Scientist: What surface of the target does this nanobody cover? The target is a TetR family transcriptional regulator from Pseudomonadota.

Target sequence: MELIRYLSDCFFTEQQLLAVSGIDAEELAALQRRSMMPRASYRLRLDVSCDSFFGQHEEHKEMAYYARGYASWIGLLQSLHGDAAAFRVFAERYRARLTQLKAAGLCTDNPKLGAGLDEHLREEWRHFLEGTYGICTKTGLPEEIASKELATLIIRDIIGKPVEQALSTRDRICLTLAVDLLDTASGQFAPHEKERSSRHLLIDEVRKNYQL

Starting nanobody: QVQLQESGGGLVQAGGSLRLSCAASGGDLNLMIAAWFRQAPGKAREFAAGILAIVNYTDYEDSVKGRFTISRDNAKNTMYLQMNSLKPEDTAVYYCAATDNLLMLNFPRASFYDYWGKGTQVTVSS

In silico complex, binder last:
């Protein structure tokens, strides 16, 4: 039951999310229908057979799991007016994190985060609403999404150079910083996801291959 | 806009070999996740092989492991699928797919790929 253990350790069930957020299931569903709130990152369908002194018992249960950061997102939504405000706040927090990271020396010339940023934010919003970033980021929140995107682009651009070229000292320092940022911003991934995950491929393997 | 064009399909006898090519324009396949999918008549589109070249990672569907090899030519911005020991059940339209979204690495899932070729037919006769 490694999957259930992981989800219990790292996520809220829907019931836990509702309790922590102070809303009910109908309110959550309404926020999701209005394209303001992510869907669940995981849905489990459980069939349990129990054999005990009291005989046999069967139960079936469906469970939805949400990133724990979504509790703070729901809290924010309670103070907003209008459906468009949710995307505007998402975009503002995303941009603010990019500015913060640039001030810390982490930046890229990739047009996705320059001239193309407005279009890219709409795509990021779509993935956010699907619940996807609850799986692959630490919190599911705009700051970790932005951190992960920037780190991934920096890593890709450095290690995408021809294999025959040795890394400069500057590139090695930047790569270390980008991999560390990616590690901080990334989720742990479920056991069955790990081998194919960005954590394995862009953190663990990069650290190993470049002796970071 | 990334565009993908497959070539190299055709008719081959069982036990034979084919090499498929996927040429890309408007994007660098070396910096992307790239994959081959296939769709047999009346069936869903299924993953065959995928590559993330910057970390030398390849992935294969179990029924093609050891027979198919995915590779790429960085200078030509082209991905290849070398298909050996072909079987009649390998008969399908083969599609090239790619995405630059490295955040959601899920090689077998078609819905994560943003760019698709039009497909090339591979027919394996018994």
């Amino acid at each position: 039951m490694e999957l259930i253990r992981y989800l219990s350790d790292c996520f809220f069930t829907e019931q836990q999310l509702l309790a922590v957020s102070g809303i009910d299931a109908e309110e959550l569903a309404a926020l999701q229908r209005r394209s303001m709130m992510p869907r669940a990152s995981y849905r489990l369908r459980l069939d349990v057979s129990c054999d005990s002194f009291f005989g046999q018992h069967e139960e079936h249960k469906e469970m939805a799991y949400y990133a724990r950061g979504y509790a703070s997102w729901i809290g924010l939504l309670q103070s907003l007016h209008g459906d468009a405000a949710a995307f505007r706040v998402f975009a503002e927090r995303y941009r603010a994190r990019l500015t913060q990271l640039k001030a810390a020396g982490l930046c890229t010339d990739n047009p996705k985060l320059g001239a193309g940023l407005d279009e890219h934010l709409r795509e990021e919003w779509r993935h956010f609403l699907e619940g996807t970033y609850g799986i692959c980021t630490k919190t599911g929140l705009p700051e970790e999404i932005a951190s992960k995107e920037l780190a991934t682009l920096i890593i890709r651009d450095i290690i995408g150079k021809p294999v025959e070229q040795a890394l400069s000292t500057r590139d090695r320092i930047c790569l270390t910083l980008a991999v560390d940022l990616l590690d901080t911003a990334s989720g742990q991934f479920a056991p069955h996801e790990k081998e194919r995950s960005s954590r394995h491929l862009l953190i663990d393997e990069v650290r190993k291959n470049y002796q970071l | 806009q990334v565009q993908l064009q497959e070539s190299g399909g055709g008719l081959v006898q069982a036990g034979g070999s084919l090499r498929l090519s996927c040429a890309a324009s408007g994007g660098d396949l070396n910096l992307m996740i790239a994959a081959w999918f296939r769709q047999a008549p009346g069936k869903a589109r299924e993953f065959a092989a995928g590559i993330l070249a910057i970390v030398n990672y390849t992935d294969y569907e179990d029924s093609v492991k050891g027979r198919f090899t995915i590779s790429r030519d960085n200078a030509k911005n082209t991905m290849y699928l070398q298909m050996n020991s072909l079987k009649p059940e390998d008969t399908a339209v083969y599609y090239c797919a790619a995405t630059d979204n490295l955040l959601m690495l899920n090689f077998p899932r078609a819905s994560f790929y943003d760019y698709w070729g039009k497909g090339t037919q591979v027919t394996v006769s018994s």

Colleague: A mostly helical surface that mixes charged, polar and hydrophobic side chains. All the structures and binding effects here are computed, not measured. Numbering is sequential along each chain, with no antibody scheme.

Scientist: What does L31K do in CDR1?

Colleague: It is expected to hurt. The binder's Leu31 rests against target Arg156. Lysine keeps that contact and reaches target Gly160, but placing a positive charge beside an arginine probably carries a cost.

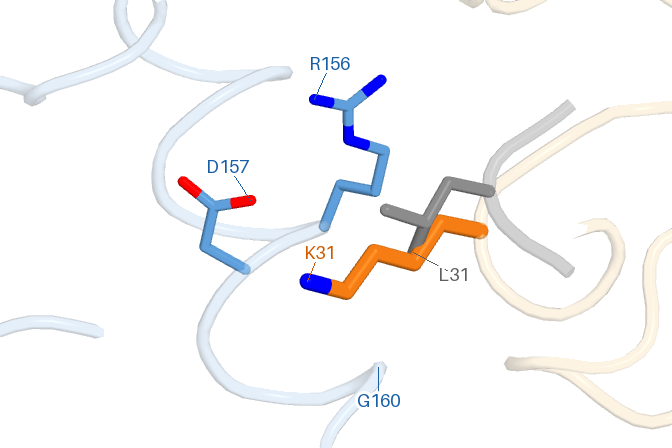
L31K near target Arg156, Asp157 and Gly160, with the old side chain gray, the new one orange and target residues blue. Dashes in these pictures mark polar contacts in a single prediction; the text goes by what most predictions agree on, which may be fewer bonds.

Scientist: And N30Q, next door?

Colleague: Predicted binding is about the same. Asparagine hydrogen-bonds to the backbone of target Gly160, while the longer glutamine only grazes that residue, so the bond seems dispensable. The starting design remains the current lead.

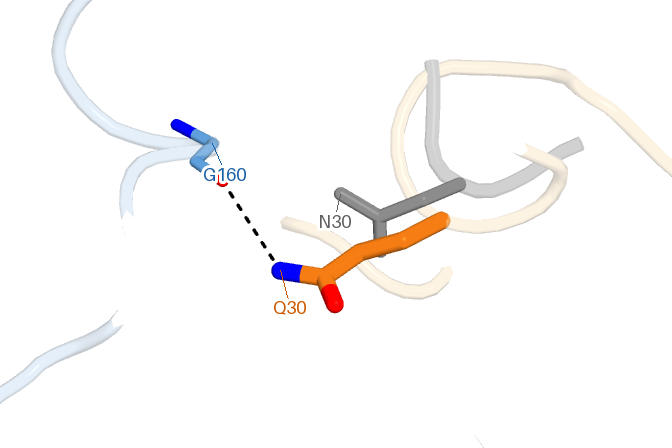
N30Q beside target Gly160.

Scientist: What about D59K in CDR2?

Colleague: That is a predicted loss. Aspartate forms a salt bridge with target Arg196, and the lysine candidate has no reliable modelled placement. Reversing the charge plausibly turns attraction into repulsion.

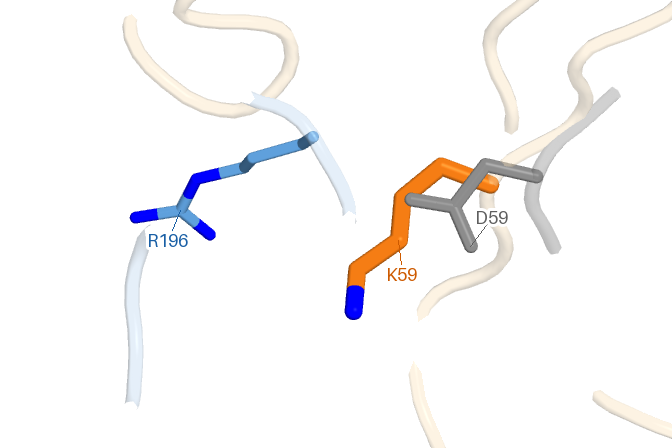
D59K with target Arg196.

Scientist: How does L102V fare in CDR3?

Colleague: Predicted binding is far weaker. Leucine lies against target Thr152, Arg156 and Leu202. Valine is also hydrophobic, but may be too short to span them. That is an inference, since its position is uncertain.

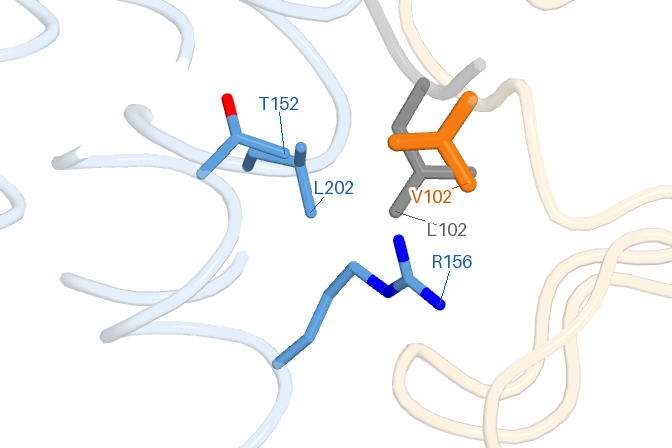
L102V with target Thr152, Arg156 and Leu202.

Scientist: And M104G in the same loop?

Colleague: It is predicted to be harmless, but isn't kept. Methionine contacts target His127 and Thr132, whereas glycine, with no side chain, merely brushes target Cys136. Methionine's packing apparently adds little.

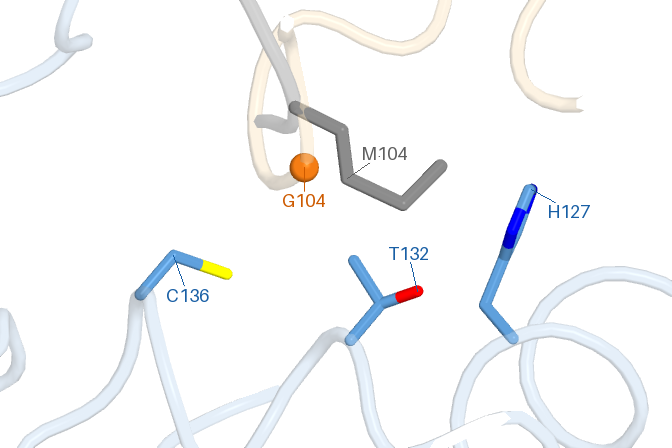
M104G with target His127, Thr132 and Cys136.

Scientist: Back in CDR1, what does L31W do?

Colleague: It is computed to be strongly unfavorable. Leucine's contact with target Arg156 gives way to an arrangement that can't be modelled with confidence. The bulky indole may not fit there.

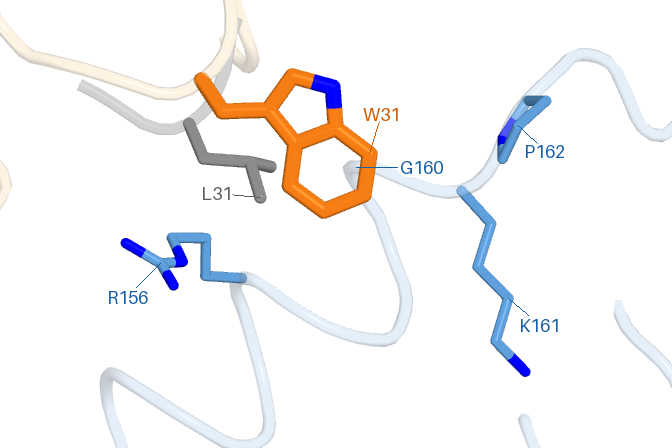
L31W with target Arg156, Gly160, Lys161 and Pro162.

Scientist: What happens with L103Y in CDR3?

Colleague: Predicted binding hardly moves, so leucine stays. It sits among target Tyr133, Lys148, Glu149 and Thr152. Tyrosine hydrogen-bonds to target Glu124 and Tyr133 but packs only against Tyr133, so the new bonds may just offset the lost packing.

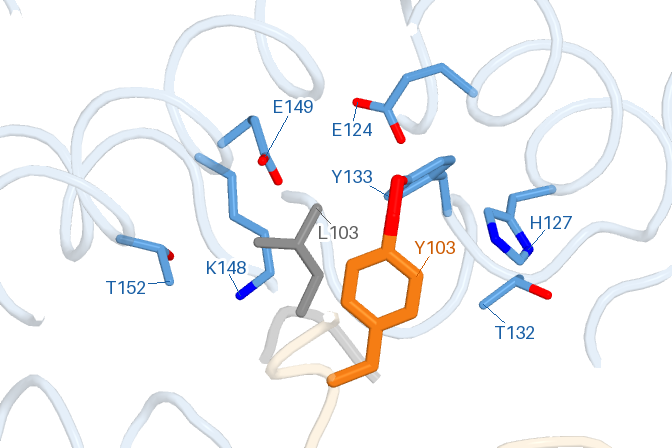
L103Y with target Glu124, Tyr133, Lys148, Glu149 and Thr152.

Scientist: And M104H?

Colleague: It is computed to be neutral. Histidine retains the contacts with target His127 and Thr132 and adds Tyr133. Elsewhere, binder Phe107 meets target Leu201 and binder Asp114 is no longer near the like-charged target Glu123, but binder Asp100 loses its salt bridge to target Lys112. These shifts may cancel, and the current lead stands.

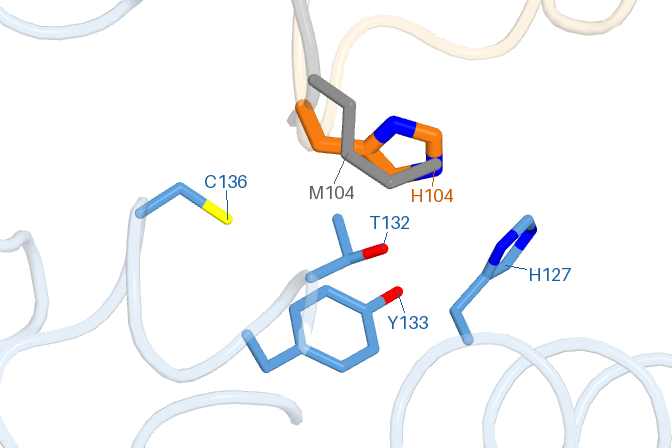
M104H with target His127, Thr132, Tyr133 and Cys136.

Scientist: What about Y57T in CDR2?

Colleague: A large predicted loss. Tyrosine lies against target Leu201, and the threonine candidate can't be placed dependably. A small polar side chain probably cannot cover that hydrophobic spot as the ring does.

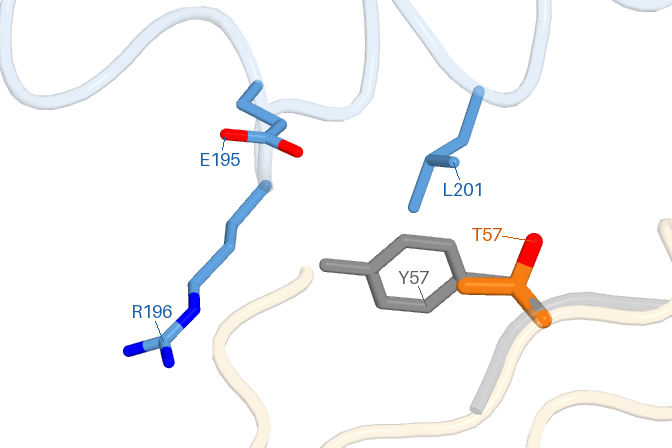
Y57T with target Glu195, Arg196 and Leu201.

Scientist: How does L105I do in CDR3?

Colleague: It is expected to help, and this candidate becomes the current lead. Leucine touches target Ser197, Ser198 and Leu201, and isoleucine only Ser198. However, binder Asp59 gains packing against target Arg196, and binder Met104 against target Tyr133. Branching nearer the backbone may settle the loop differently, though isoleucine's own contacts don't explain the gain.

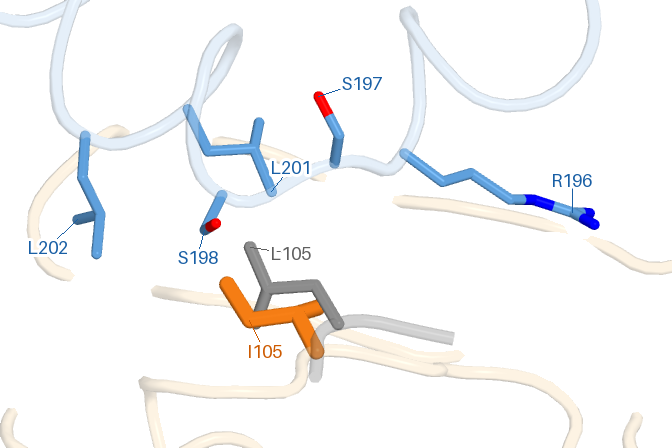
L105I with target Arg196, Ser197, Ser198 and Leu201.

Scientist: With that in place, what does L103Q do?

Colleague: Predicted binding is stronger, and the substitution is carried forward. Glutamine keeps leucine's packing against target Tyr133, Lys148 and Glu149, and its backbone still bonds to Lys148. It adds hydrogen bonds to target Glu124 and Tyr133 and to the backbones of target Ile145 and Glu149. Both it and binder Leu102 lose contact with target Thr152. The flexible amide seems to satisfy this polar pocket while preserving more packing than tyrosine does.

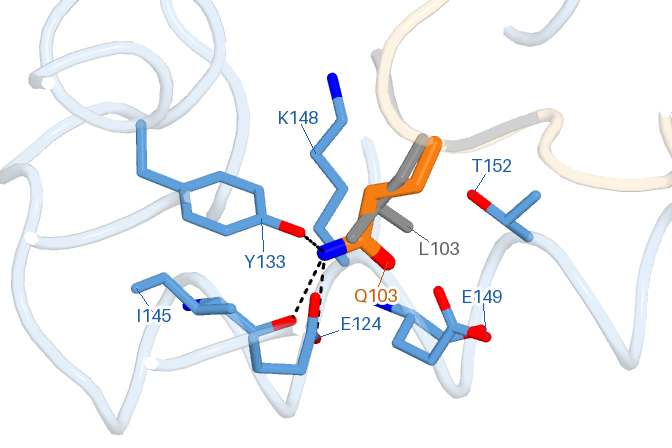
L103Q with target Glu124, Tyr133, Ile145, Lys148, Glu149 and Thr152.

Scientist: And M104R?

Colleague: A predicted gain, which joins the current lead. Like methionine, arginine lies along target His127, Thr132 and Tyr133, but it also forms a salt bridge with target Glu124 and hydrogen bonds to His127 and Tyr133. Binder Gln103 gives up its bond to the backbone of target Glu149. Since glycine and histidine change little on the starting design, the benefit probably comes from a charged tip that reaches Glu124.

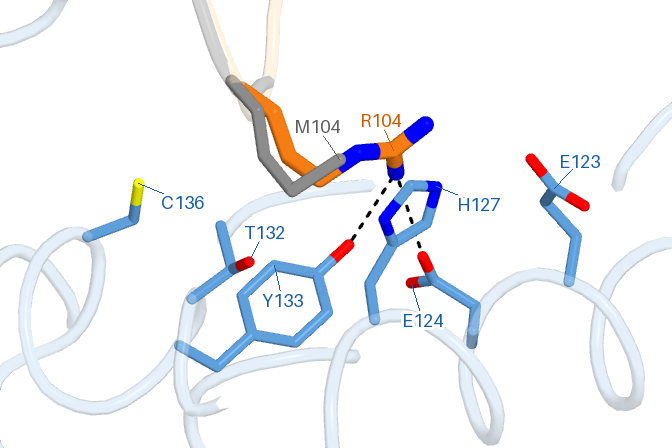
M104R with target Glu124, His127, Thr132 and Tyr133.

Scientist: What about F107I, further along CDR3?

Colleague: It is expected to make little difference, and phenylalanine stays. The ring rests on target Leu201, which isoleucine scarcely reaches. Binder Val55 also loses Leu201, but binder Ile105 picks up target Leu201 and Leu202, perhaps compensating.

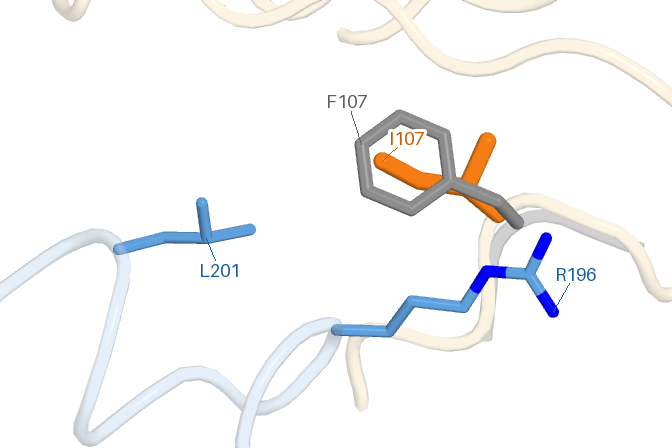
F107I with target Arg196 and Leu201.

Scientist: How does Q103P fare?

Colleague: It is predicted to be harmless, though it doesn't displace the current lead. Proline loses glutamine's bonds to target Glu124 and Ile145 and its packing against Tyr133. It keeps the backbone bond to target Lys148 and nestles against Lys148, Glu149 and Thr152. Its rigid ring may make up the difference, so glutamine's hydrogen bonds appear to be just one way to use this pocket.

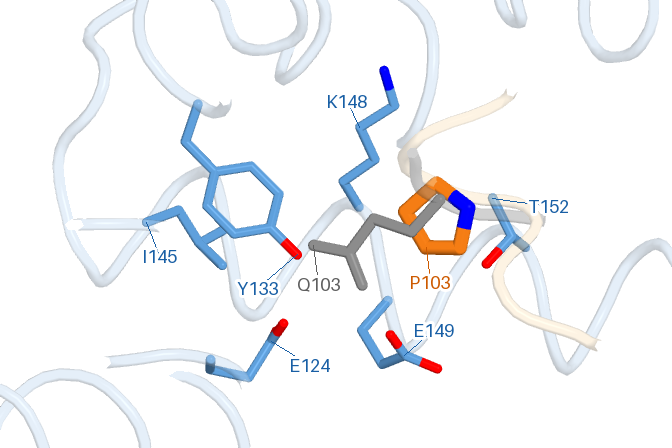
Q103P with target Glu124, Tyr133, Ile145, Lys148, Glu149 and Thr152.

Scientist: And R104A?

Colleague: That is predicted to be harmful, so arginine stays. The salt bridge to target Glu124 and the bonds to His127 and Tyr133 disappear, leaving alanine in faint contact with target Thr132 and Cys136. Binder Gln103 also loses its bond to the backbone of target Ile145. This supports the idea that arginine's polar contacts matter.

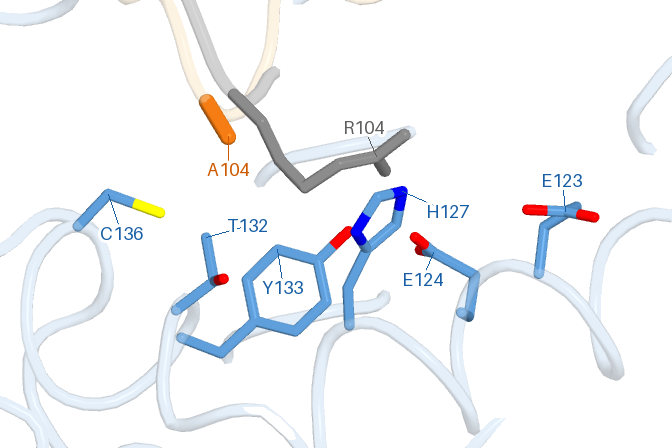
R104A with target Glu124, His127, Thr132, Tyr133 and Cys136.

Scientist: Which design is best overall?

Colleague: The one carrying L105I, L103Q and M104R, all in CDR3. Its predicted binding is far stronger than the starting design's, and its interface is modelled with confidence.

Final sequence: QVQLQESGGGLVQAGGSLRLSCAASGGDLNLMIAAWFRQAPGKAREFAAGILAIVNYTDYEDSVKGRFTISRDNAKNTMYLQMNSLKPEDTAVYYCAATDNLQRINFPRASFYDYWGKGTQVTVSS

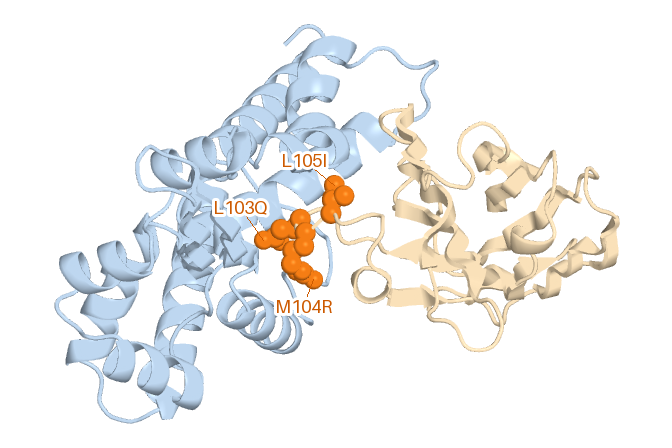
The final complex, with the target pale blue, the binder pale orange and side chains that differ from the start as orange spheres.

Scientist: So what does this target want from a binder?

Colleague: The predictions favor hydrophobic packing on one part of the site and polar contacts on the other. For packing, they favor binder Leu31 and Leu102 against target Arg156, with Leu102 also reaching target Leu202, and binder Tyr57 over target Leu201. At binder position 105, beside target Ser198, isoleucine is preferred to leucine.

Around target Glu124 and Tyr133, they favor a long, positive arginine at binder position 104 and glutamine at 103, where proline does about as well. Binder position 59 is best left as aspartate, facing target Arg196, while positions 30 and 107 tolerate the substitutions tried.

They argue against lysine at binder positions 31 and 59, opposite the target's arginines, against tryptophan's bulk at 31, and against shortening the binder's Tyr57, Leu102 or Arg104.